Scientist: A lysine on a loop of the target lies where the antibody's heavy and light chains both reach it. The target is the glutaredoxin-like protein NrdH from Microbacterium, and the binder is an antibody Fv, numbered sequentially along each chain.

The target sequence is: MSLPSHLTAPPSGDITVWTKPSCVQCTAVKRRLTEAGVPFTERDLTAEEHESDLEYFRKLGYRSAPITAHGAVAVPGFVPAEIDRIIAAWRAEKDAEVGA

The starting design is: VH: EVQLQQSGPELVQPGASVKISCKTSGYTFTDYTMHWVKQSHGKSLEWIGGINPKKGIASYKQSFKDKATLTVDKSSSTAYMELNSLTSEDSAVYYCATTNLQYWGQGTLVTVSA VL: DILLTQSPAILSVSPGERVSFSCRASQSVGNKLHWFQQRINGSPRLLIEYARLHPSGIPSRFSGSGSGTDFTLTINSVESEDIADYYCQQSKEYPLTFGSGTKLEIK

A model of the two together, with the target as the first chain:
Amino acid sequence: MSLPSHLTAPPSGDITVWTKPSCVQCTAVKRRLTEAGVPFTERDLTAEEHESDLEYFRKLGYRSAPITAHGAVAVPGFVPAEIDRIIAAWRAEKDAEVGA
Amino acid sequence: EVQLQQSGPELVQPGASVKISCKTSGYTFTDYTMHWVKQSHGKSLEWIGGINPKKGIASYKQSFKDKATLTVDKSSSTAYMELNSLTSEDSAVYYCATTNLQYWGQGTLVTVSA
Amino acid sequence: DILLTQSPAILSVSPGERVSFSCRASQSVGNKLHWFQQRINGSPRLLIEYARLHPSGIPSRFSGSGSGTDFTLTINSVESEDIADYYCQQSKEYPLTFGSGTKLEIK
């Protein structure tokens, strides 16, 4: 289930959602993140400028949008429990940055 | 789960009209264009048109502009296609499909009897 | 209208063989070329979208390649359940158009 650690962008602890046009599962992922108050960057996996990212994911066995990535962790599809784990990990990271 | 359930087969006489329904569930009906596709027996697929369910605005392939009318009912999440002035050339299976043709109905067979 | 030409009309192969389907567009469609499978008495099933991307649940033996006007669908190792008609479809512009199809037969 884990993707390899290196993603193209963003390189930080921010969340990226790789999407495609007219995608029901992509909308579901974005809605869950938005309702949790978690920011993310959206990138179109079908855009020509992201062809190297698509090939990268395909080599790793991830060939379908959406892909939700945070650091070394990525989730293909809409799997609520896995998206919630990404949300929890992001929050824990942000809490540690504030100096709890 | 996304589901598109079409109305049942139609056996009709030449000159009649038929209205096919496509009831949807499992996604936000108004967010995605509903497309309609014709397939005559043993032949390829032919796009008829698509309708934006939010605005109720349809686009048609030119050859179908006087044949087909696309409508929606937002309250029931149902799309409709009406075919008028039927001839034997209209005998085909008709599909509804949405989300860039990812999800398809089961098809509705229309047979125009001689 | 954008014409999609598929060749050959029929492919006949043995199980386990690699097979490729060709689709040529009359003008560039970029990567807006999609592939469908249709088994007998079934609805079309989206196999490949945007030339190379898989919808969820599509077996990894299917792959797509190409851009612009020349596109290929490949089945890495054909299985008996792959007996079907295969169509390409473009979404660059309305009207949406489909190729005439290639029938896959298994010996």

How do they meet?

Colleague: The structures and binding outcomes here are all computational estimates, and none has been measured. That lysine, target K20, forms a salt bridge with light-chain E49, hydrogen bonds to heavy-chain Q102 and rests against light-chain L53. The heavy chain also covers target S22, V24 and T27. The light chain reaches the target's loop residues P21, T46, R63 and S64, and a helix bearing E51, E55 and R58.

Scientist: The first trial is heavy-chain Y32H, in CDR-H1. What happens?

Colleague: Predicted affinity is about the same, so the starting design stays. The tyrosine lies against target S22 and V24 and hydrogen bonds to T27. The smaller histidine ring keeps only the S22 contact, which suggests that the bond to T27 is dispensable.

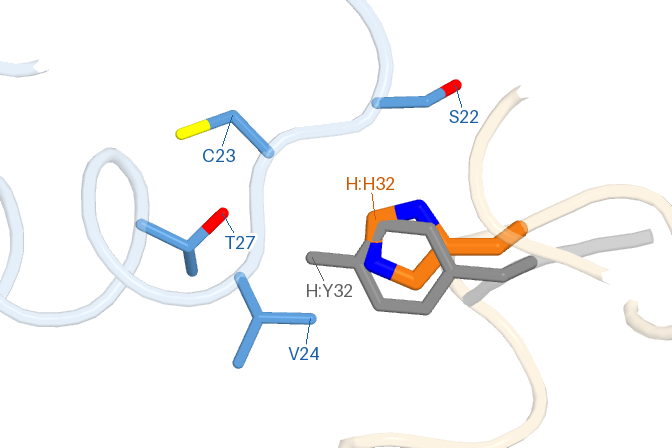
Heavy-chain Y32H, with the old side chain in gray, the new one in orange, and target S22, C23, V24 and T27 in blue. Each close-up shows one of several predicted models, with close polar atoms joined by dashes; a bond that most other predictions lack is treated as absent in the text.

Scientist: What about heavy-chain Y32P + light-chain Y50I?

Colleague: Predicted affinity is much lower. The heavy-chain tyrosine meets target S22, V24 and T27, and the light-chain one, in CDR-L2, covers target P21 and T46. With both replaced, the antibody cannot be placed reliably. Two aromatic rings are gone, and proline also restricts the backbone, but neither change can be blamed separately.

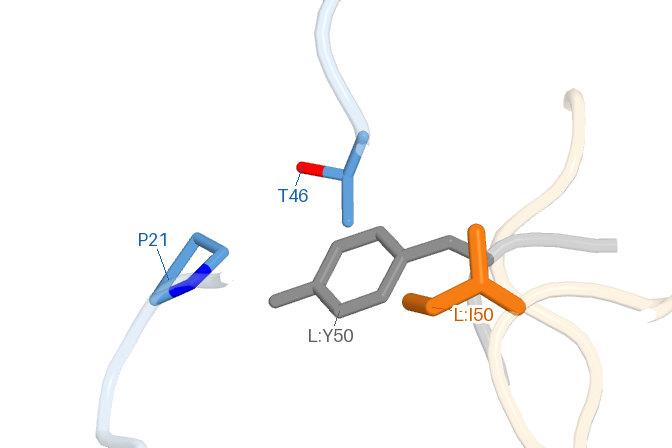
Light-chain Y50I beside target P21 and T46.

Scientist: And light-chain L53I, also in CDR-L2?

Colleague: That lowers predicted affinity. Leucine fits against target K20 and S64, whereas the isoleucine variant has no dependable pose. The side chains are equal in size and both hydrophobic, so shape may be the issue, since isoleucine branches closer to the backbone.

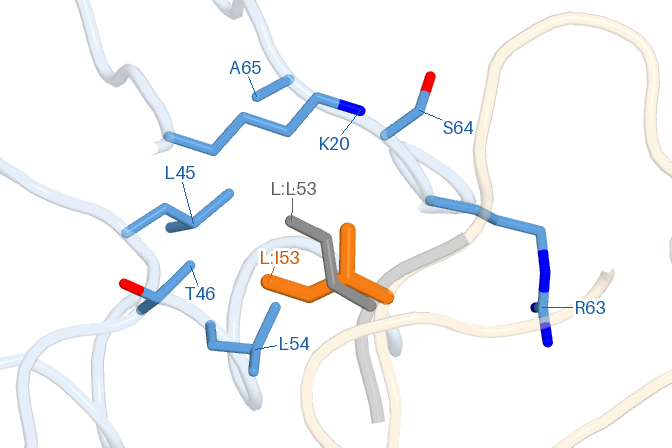
Light-chain L53I among target residues including K20, L45 and S64.

Scientist: How does heavy-chain Q102W, in CDR-H3, fare?

Colleague: Its predicted affinity is lower. Glutamine accepts a hydrogen bond from target K20, and tryptophan is much bulkier, with no side-chain oxygen to offer the lysine. That is a plausible cause, though the new complex is too uncertain to show what the tryptophan touches.

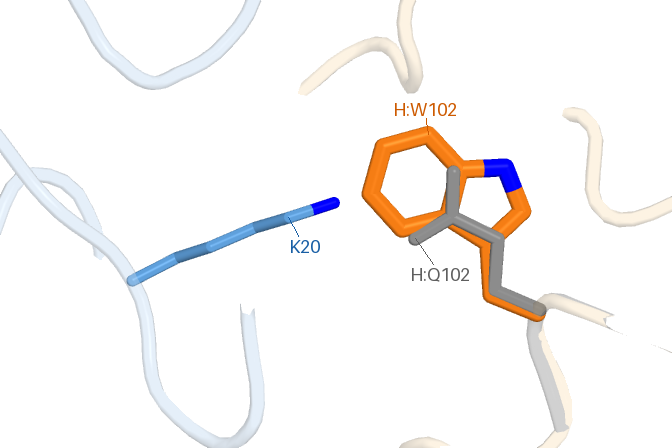
Heavy-chain Q102W next to target K20.

Scientist: What does light-chain R52T do in CDR-L2?

Colleague: It gives lower predicted affinity. Arginine forms salt bridges with target E51 and E55, while lying against the like-charged target R58. No trustworthy arrangement emerges for threonine. It is short and neutral, so losing the salt bridges probably outweighs any relief from repulsion.

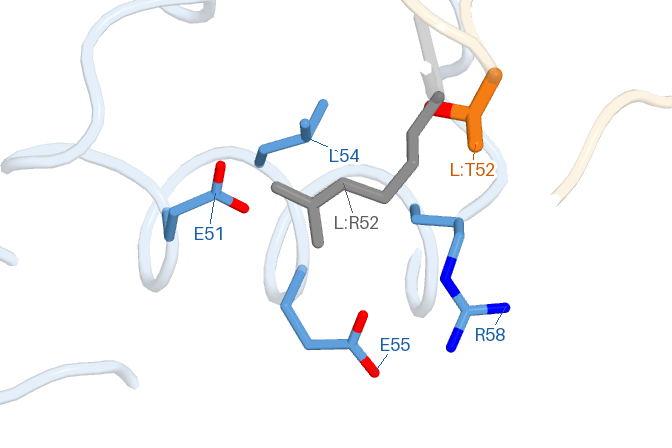
Light-chain R52T with target E51, L54, E55 and R58.

Scientist: Back in CDR-H3, what comes of heavy-chain N100K?

Colleague: Predicted affinity is far lower. Asparagine sits against target S22 and hydrogen bonds to it, while the lysine variant's placement is unresolved. A long, positive side chain may fit poorly where a compact, neutral one meets this loop.

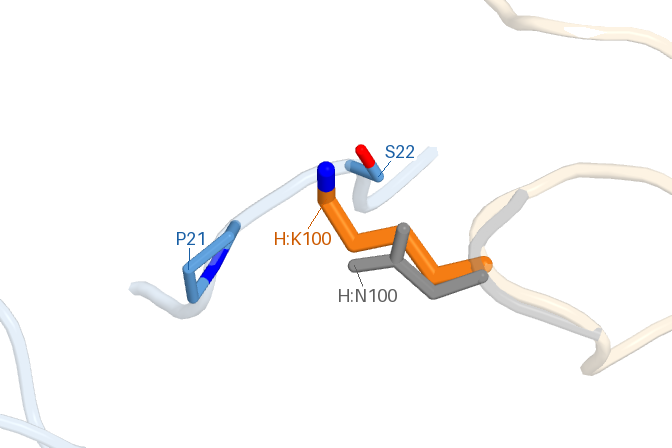
Heavy-chain N100K, laid onto the earlier design's pose, with target P21 and S22.

Scientist: And light-chain H54S, in CDR-L2?

Colleague: Predicted affinity is higher, and this becomes the best design so far. Histidine leans on target R63, and its backbone hydrogen bonds to the backbone of R63 and to target S64. Serine keeps the backbone pairing with R63 and adds another hydrogen bond to that residue, giving up the packing and the S64 bond. A small polar side chain seems to suit the arginine's surroundings better than a ring.

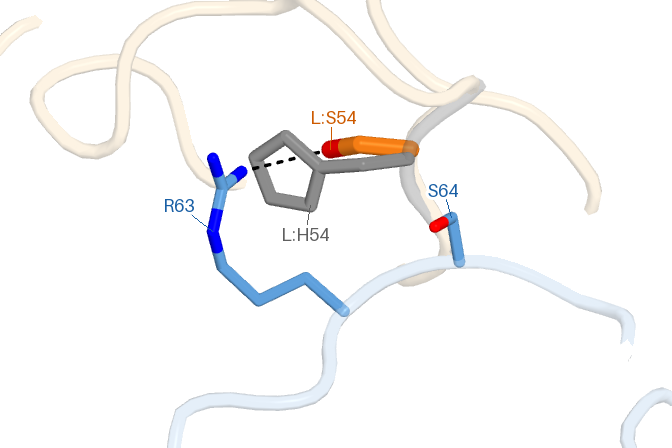
Light-chain H54S beside target R63 and S64.

Scientist: With that serine carried forward, what does heavy-chain Y32F do?

Colleague: It leaves predicted affinity essentially level and is not kept. Removing the hydroxyl removes the hydrogen bond to target T27, but the ring still covers target S22 and V24 and now meets C23. The ring appears to matter more than its hydroxyl.

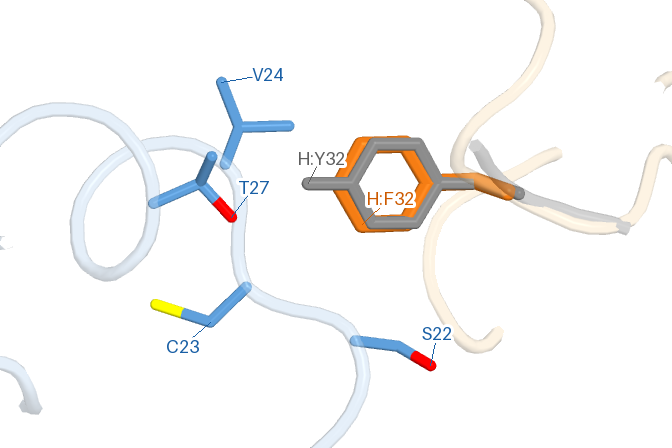
Heavy-chain Y32F with target S22, C23, V24 and T27.

Scientist: What is the result of light-chain L53K?

Colleague: Much lower predicted affinity. Leucine offers a nonpolar surface to target K20 and S64, and lysine would bring a positive charge close to that of K20. Repulsion or the cost of burying a charge could explain it, but there is no reliable pose to check either against.

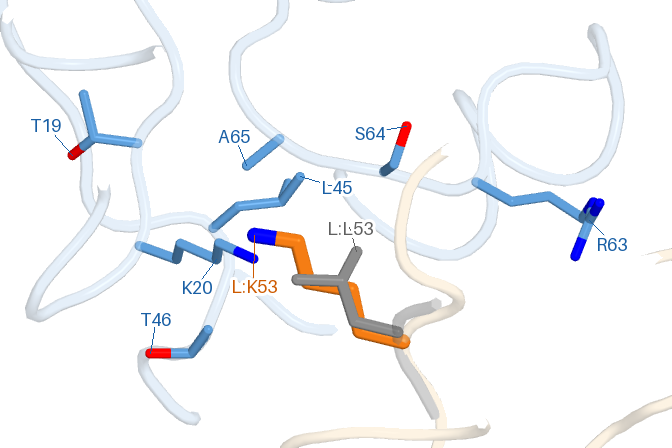
Light-chain L53K, superimposed on the earlier design's pose, with target residues including K20, R63 and S64.

Scientist: How about heavy-chain Y32L?

Colleague: Predicted affinity is far lower. Leucine retains the contact with target S22 but loses V24 and the bond to T27. Elsewhere, heavy-chain T99 takes over packing against target S22 from heavy-chain N100, and light-chain S54 settles against target R63. Histidine gives up the same tyrosine contacts at little cost, so their loss alone is no explanation. My inference is that this position prefers a flat aromatic ring.

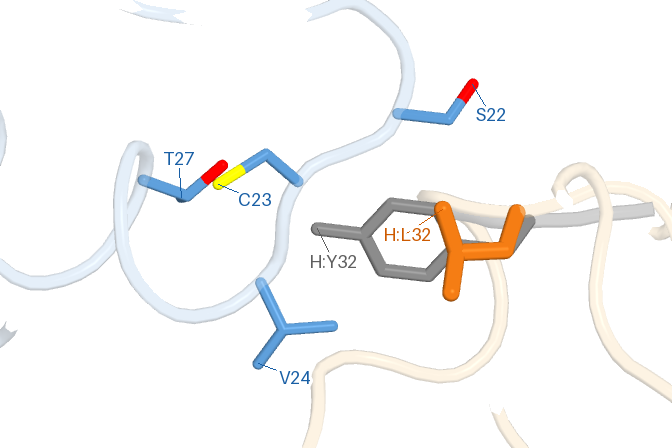
Heavy-chain Y32L near target S22, C23, V24 and T27.

Scientist: What about light-chain N31I + S56N, in CDR-L1 and CDR-L2?

Colleague: Together they lower predicted affinity. Light-chain N31 hydrogen bonds to the backbone of target T46, while isoleucine only rests against that residue. Light-chain S56 just grazes target S64, while asparagine hydrogen bonds to target Q25 and S64. Losing the backbone bond may cost more than the new bonds return, but this trial does not separate the changes.

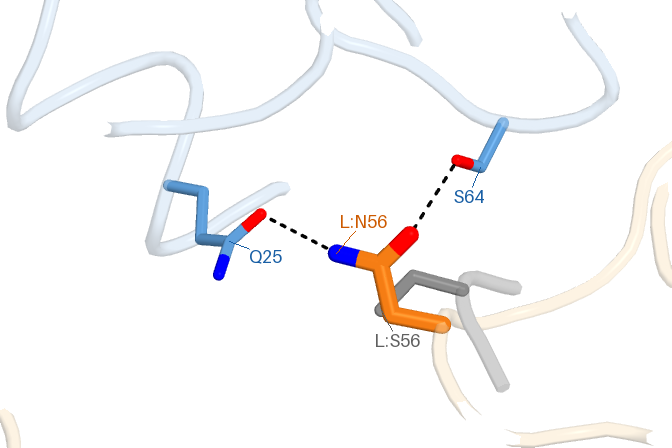
Light-chain S56N with target Q25 and S64.

Scientist: And heavy-chain T99N, in CDR-H3?

Colleague: Predicted affinity comes out lower. Threonine and asparagine both make only glancing contact with target S22 and V24, so the contacts do not explain the difference.

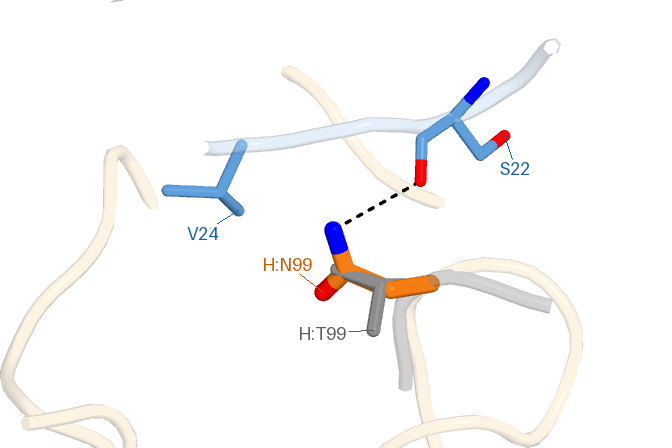
Heavy-chain T99N near target S22 and V24.

Scientist: What happens with light-chain E49Q, in the framework?

Colleague: The predicted affinity is much lower. Glutamate lies against target K20 and forms a salt bridge with it, and with glutamine the complex has no convincing arrangement. Because glutamine has nearly the same shape without the charge, this points to the negative charge as the important feature.

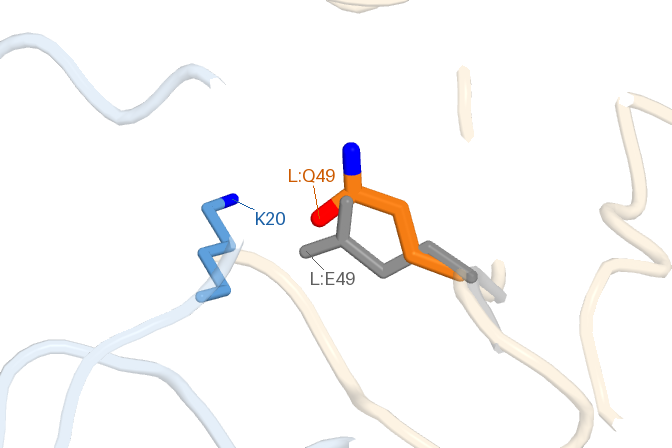
Light-chain E49Q, laid onto the earlier design's pose, beside target K20.

Scientist: How does light-chain P55S, in CDR-L2, turn out?

Colleague: Predicted affinity is higher, so it joins light-chain H54S in the best design so far. Proline and serine alike only brush target S64, but light-chain S54 and the framework's S60 now both press against target R63. Removing proline's constraint may let the loop settle around that arginine, which would make the benefit indirect.

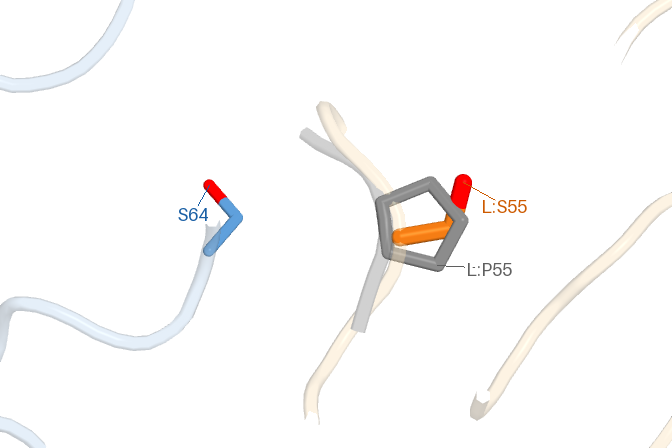
Light-chain P55S near target S64.

Scientist: From there, what does heavy-chain Y32F + light-chain S54F give?

Colleague: Lower predicted affinity. The heavy-chain phenylalanine keeps the tyrosine's contacts with target S22 and V24 and adds C23. The light-chain phenylalanine keeps serine's backbone bond and packing with target R63. However, light-chain L53 loses target L45, and light-chain S60 loses target R63. Since Y32F alone is neutral in an earlier design, bulk at light-chain 54 is the likelier cause, though that change is not tested alone.

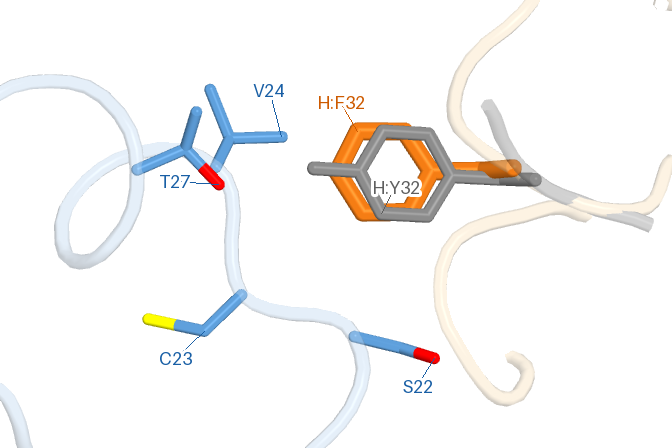
Heavy-chain Y32F beside target S22, C23, V24 and T27.

Scientist: And heavy-chain T99A + Q102E, both in CDR-H3?

Colleague: The pair has higher predicted affinity, and both changes enter the best design so far. Alanine, like threonine, scarcely reaches target S22 and V24. Glutamate turns glutamine's hydrogen bond with target K20 into a salt bridge. Nearby, heavy-chain Y32 gains packing with target C23 and a hydrogen bond to its backbone, and heavy-chain Y103 meets target V24, while heavy-chain N100 loses its hydrogen bond to target S22. More negative charge beside the lysine makes chemical sense, and a smaller residue could let the loop shift, but the credit belongs to the pair.

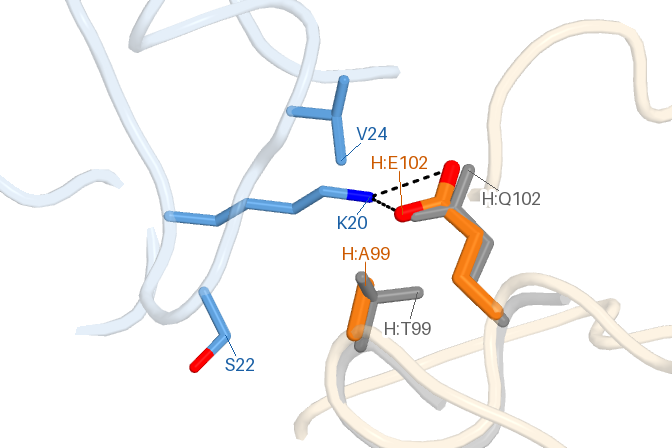
Heavy-chain T99A + Q102E with target K20, S22 and V24.

Scientist: What does heavy-chain Y32H do in this design?

Colleague: Predicted affinity is roughly unchanged, and tyrosine stays. Histidine keeps the packing against target S22, C23 and V24, and trades the hydrogen bonds to T27 and the C23 backbone for one to S22. That fits a position where the ring counts for more than any particular hydrogen bond.

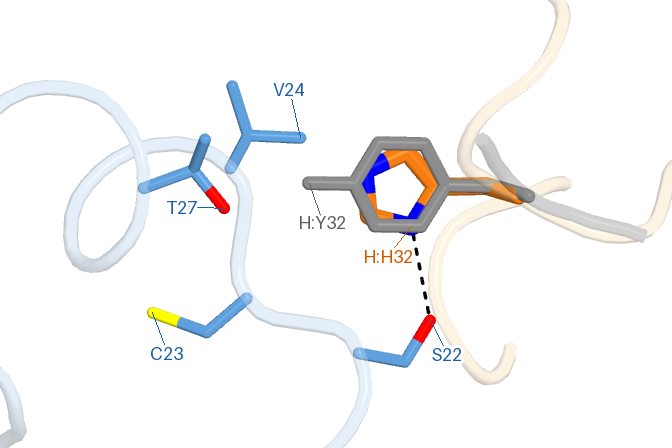
Heavy-chain Y32H among target S22, C23, V24 and T27.

Scientist: And light-chain S55A?

Colleague: There is no clear difference in predicted affinity, so serine is retained. Either residue only skims target S64. The hydroxyl seems unnecessary, which supports the idea that the earlier gain here comes from removing proline.

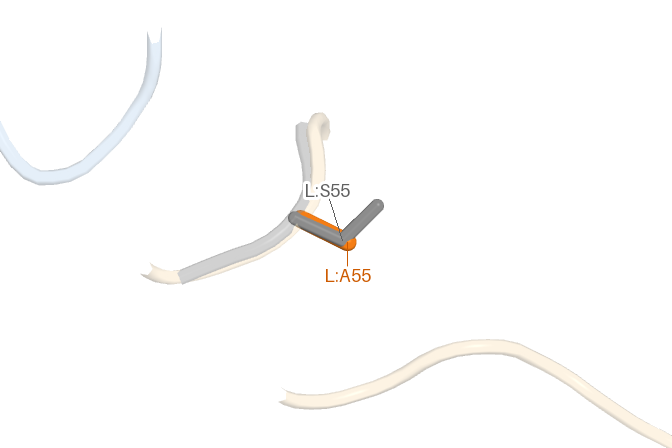
Light-chain S55A, with no target residue close enough to be drawn.

Scientist: Which design is best overall?

Colleague: The one carrying heavy-chain T99A + Q102E and light-chain H54S + P55S. Its predicted affinity is much higher than the starting design's, and its interface is modelled with confidence.

Its sequence is: VH: EVQLQQSGPELVQPGASVKISCKTSGYTFTDYTMHWVKQSHGKSLEWIGGINPKKGIASYKQSFKDKATLTVDKSSSTAYMELNSLTSEDSAVYYCATANLEYWGQGTLVTVSA VL: DILLTQSPAILSVSPGERVSFSCRASQSVGNKLHWFQQRINGSPRLLIEYARLSSSGIPSRFSGSGSGTDFTLTINSVESEDIADYYCQQSKEYPLTFGSGTKLEIK

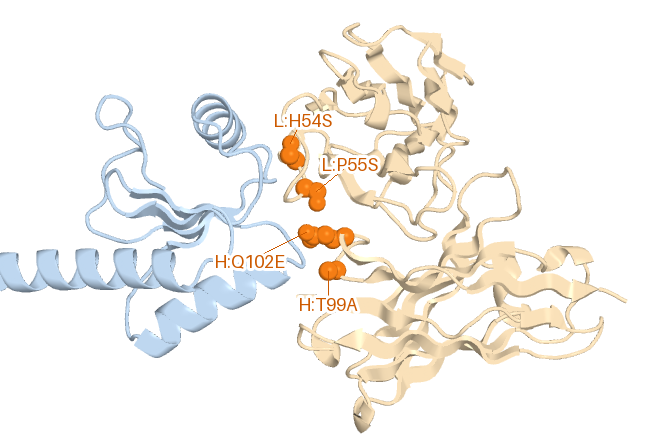
The whole final complex, with the target in pale blue, the binder in pale orange and the side chains that differ from the start as orange spheres.

Scientist: So what does this target want from a binder?

Colleague: The predictions favor acidic partners for target K20: glutamate at light-chain 49, and glutamate at heavy-chain 102 together with alanine at heavy-chain 99. They favor leucine at light-chain 53 against that same lysine, and arginine at light-chain 52 to reach target E51 and E55. Over target S22 to V24, they prefer an aromatic ring at heavy-chain 32, whether tyrosine, phenylalanine or histidine, with asparagine at heavy-chain 100. Near target R63 and S64, they prefer small residues, serine at light-chain 54 and serine or alanine at 55. Light-chain N31 and Y50 are reasonable to keep against target T46, though each is only changed as part of a pair.

The predictions argue most strongly against neutralizing light-chain 49, putting lysine at light-chain 53 or heavy-chain 100, and replacing the ring at heavy-chain 32 with leucine. They also disfavor isoleucine at light-chain 53, threonine at light-chain 52, asparagine at heavy-chain 99, and a bulky ring at heavy-chain 102 or, probably, at light-chain 54.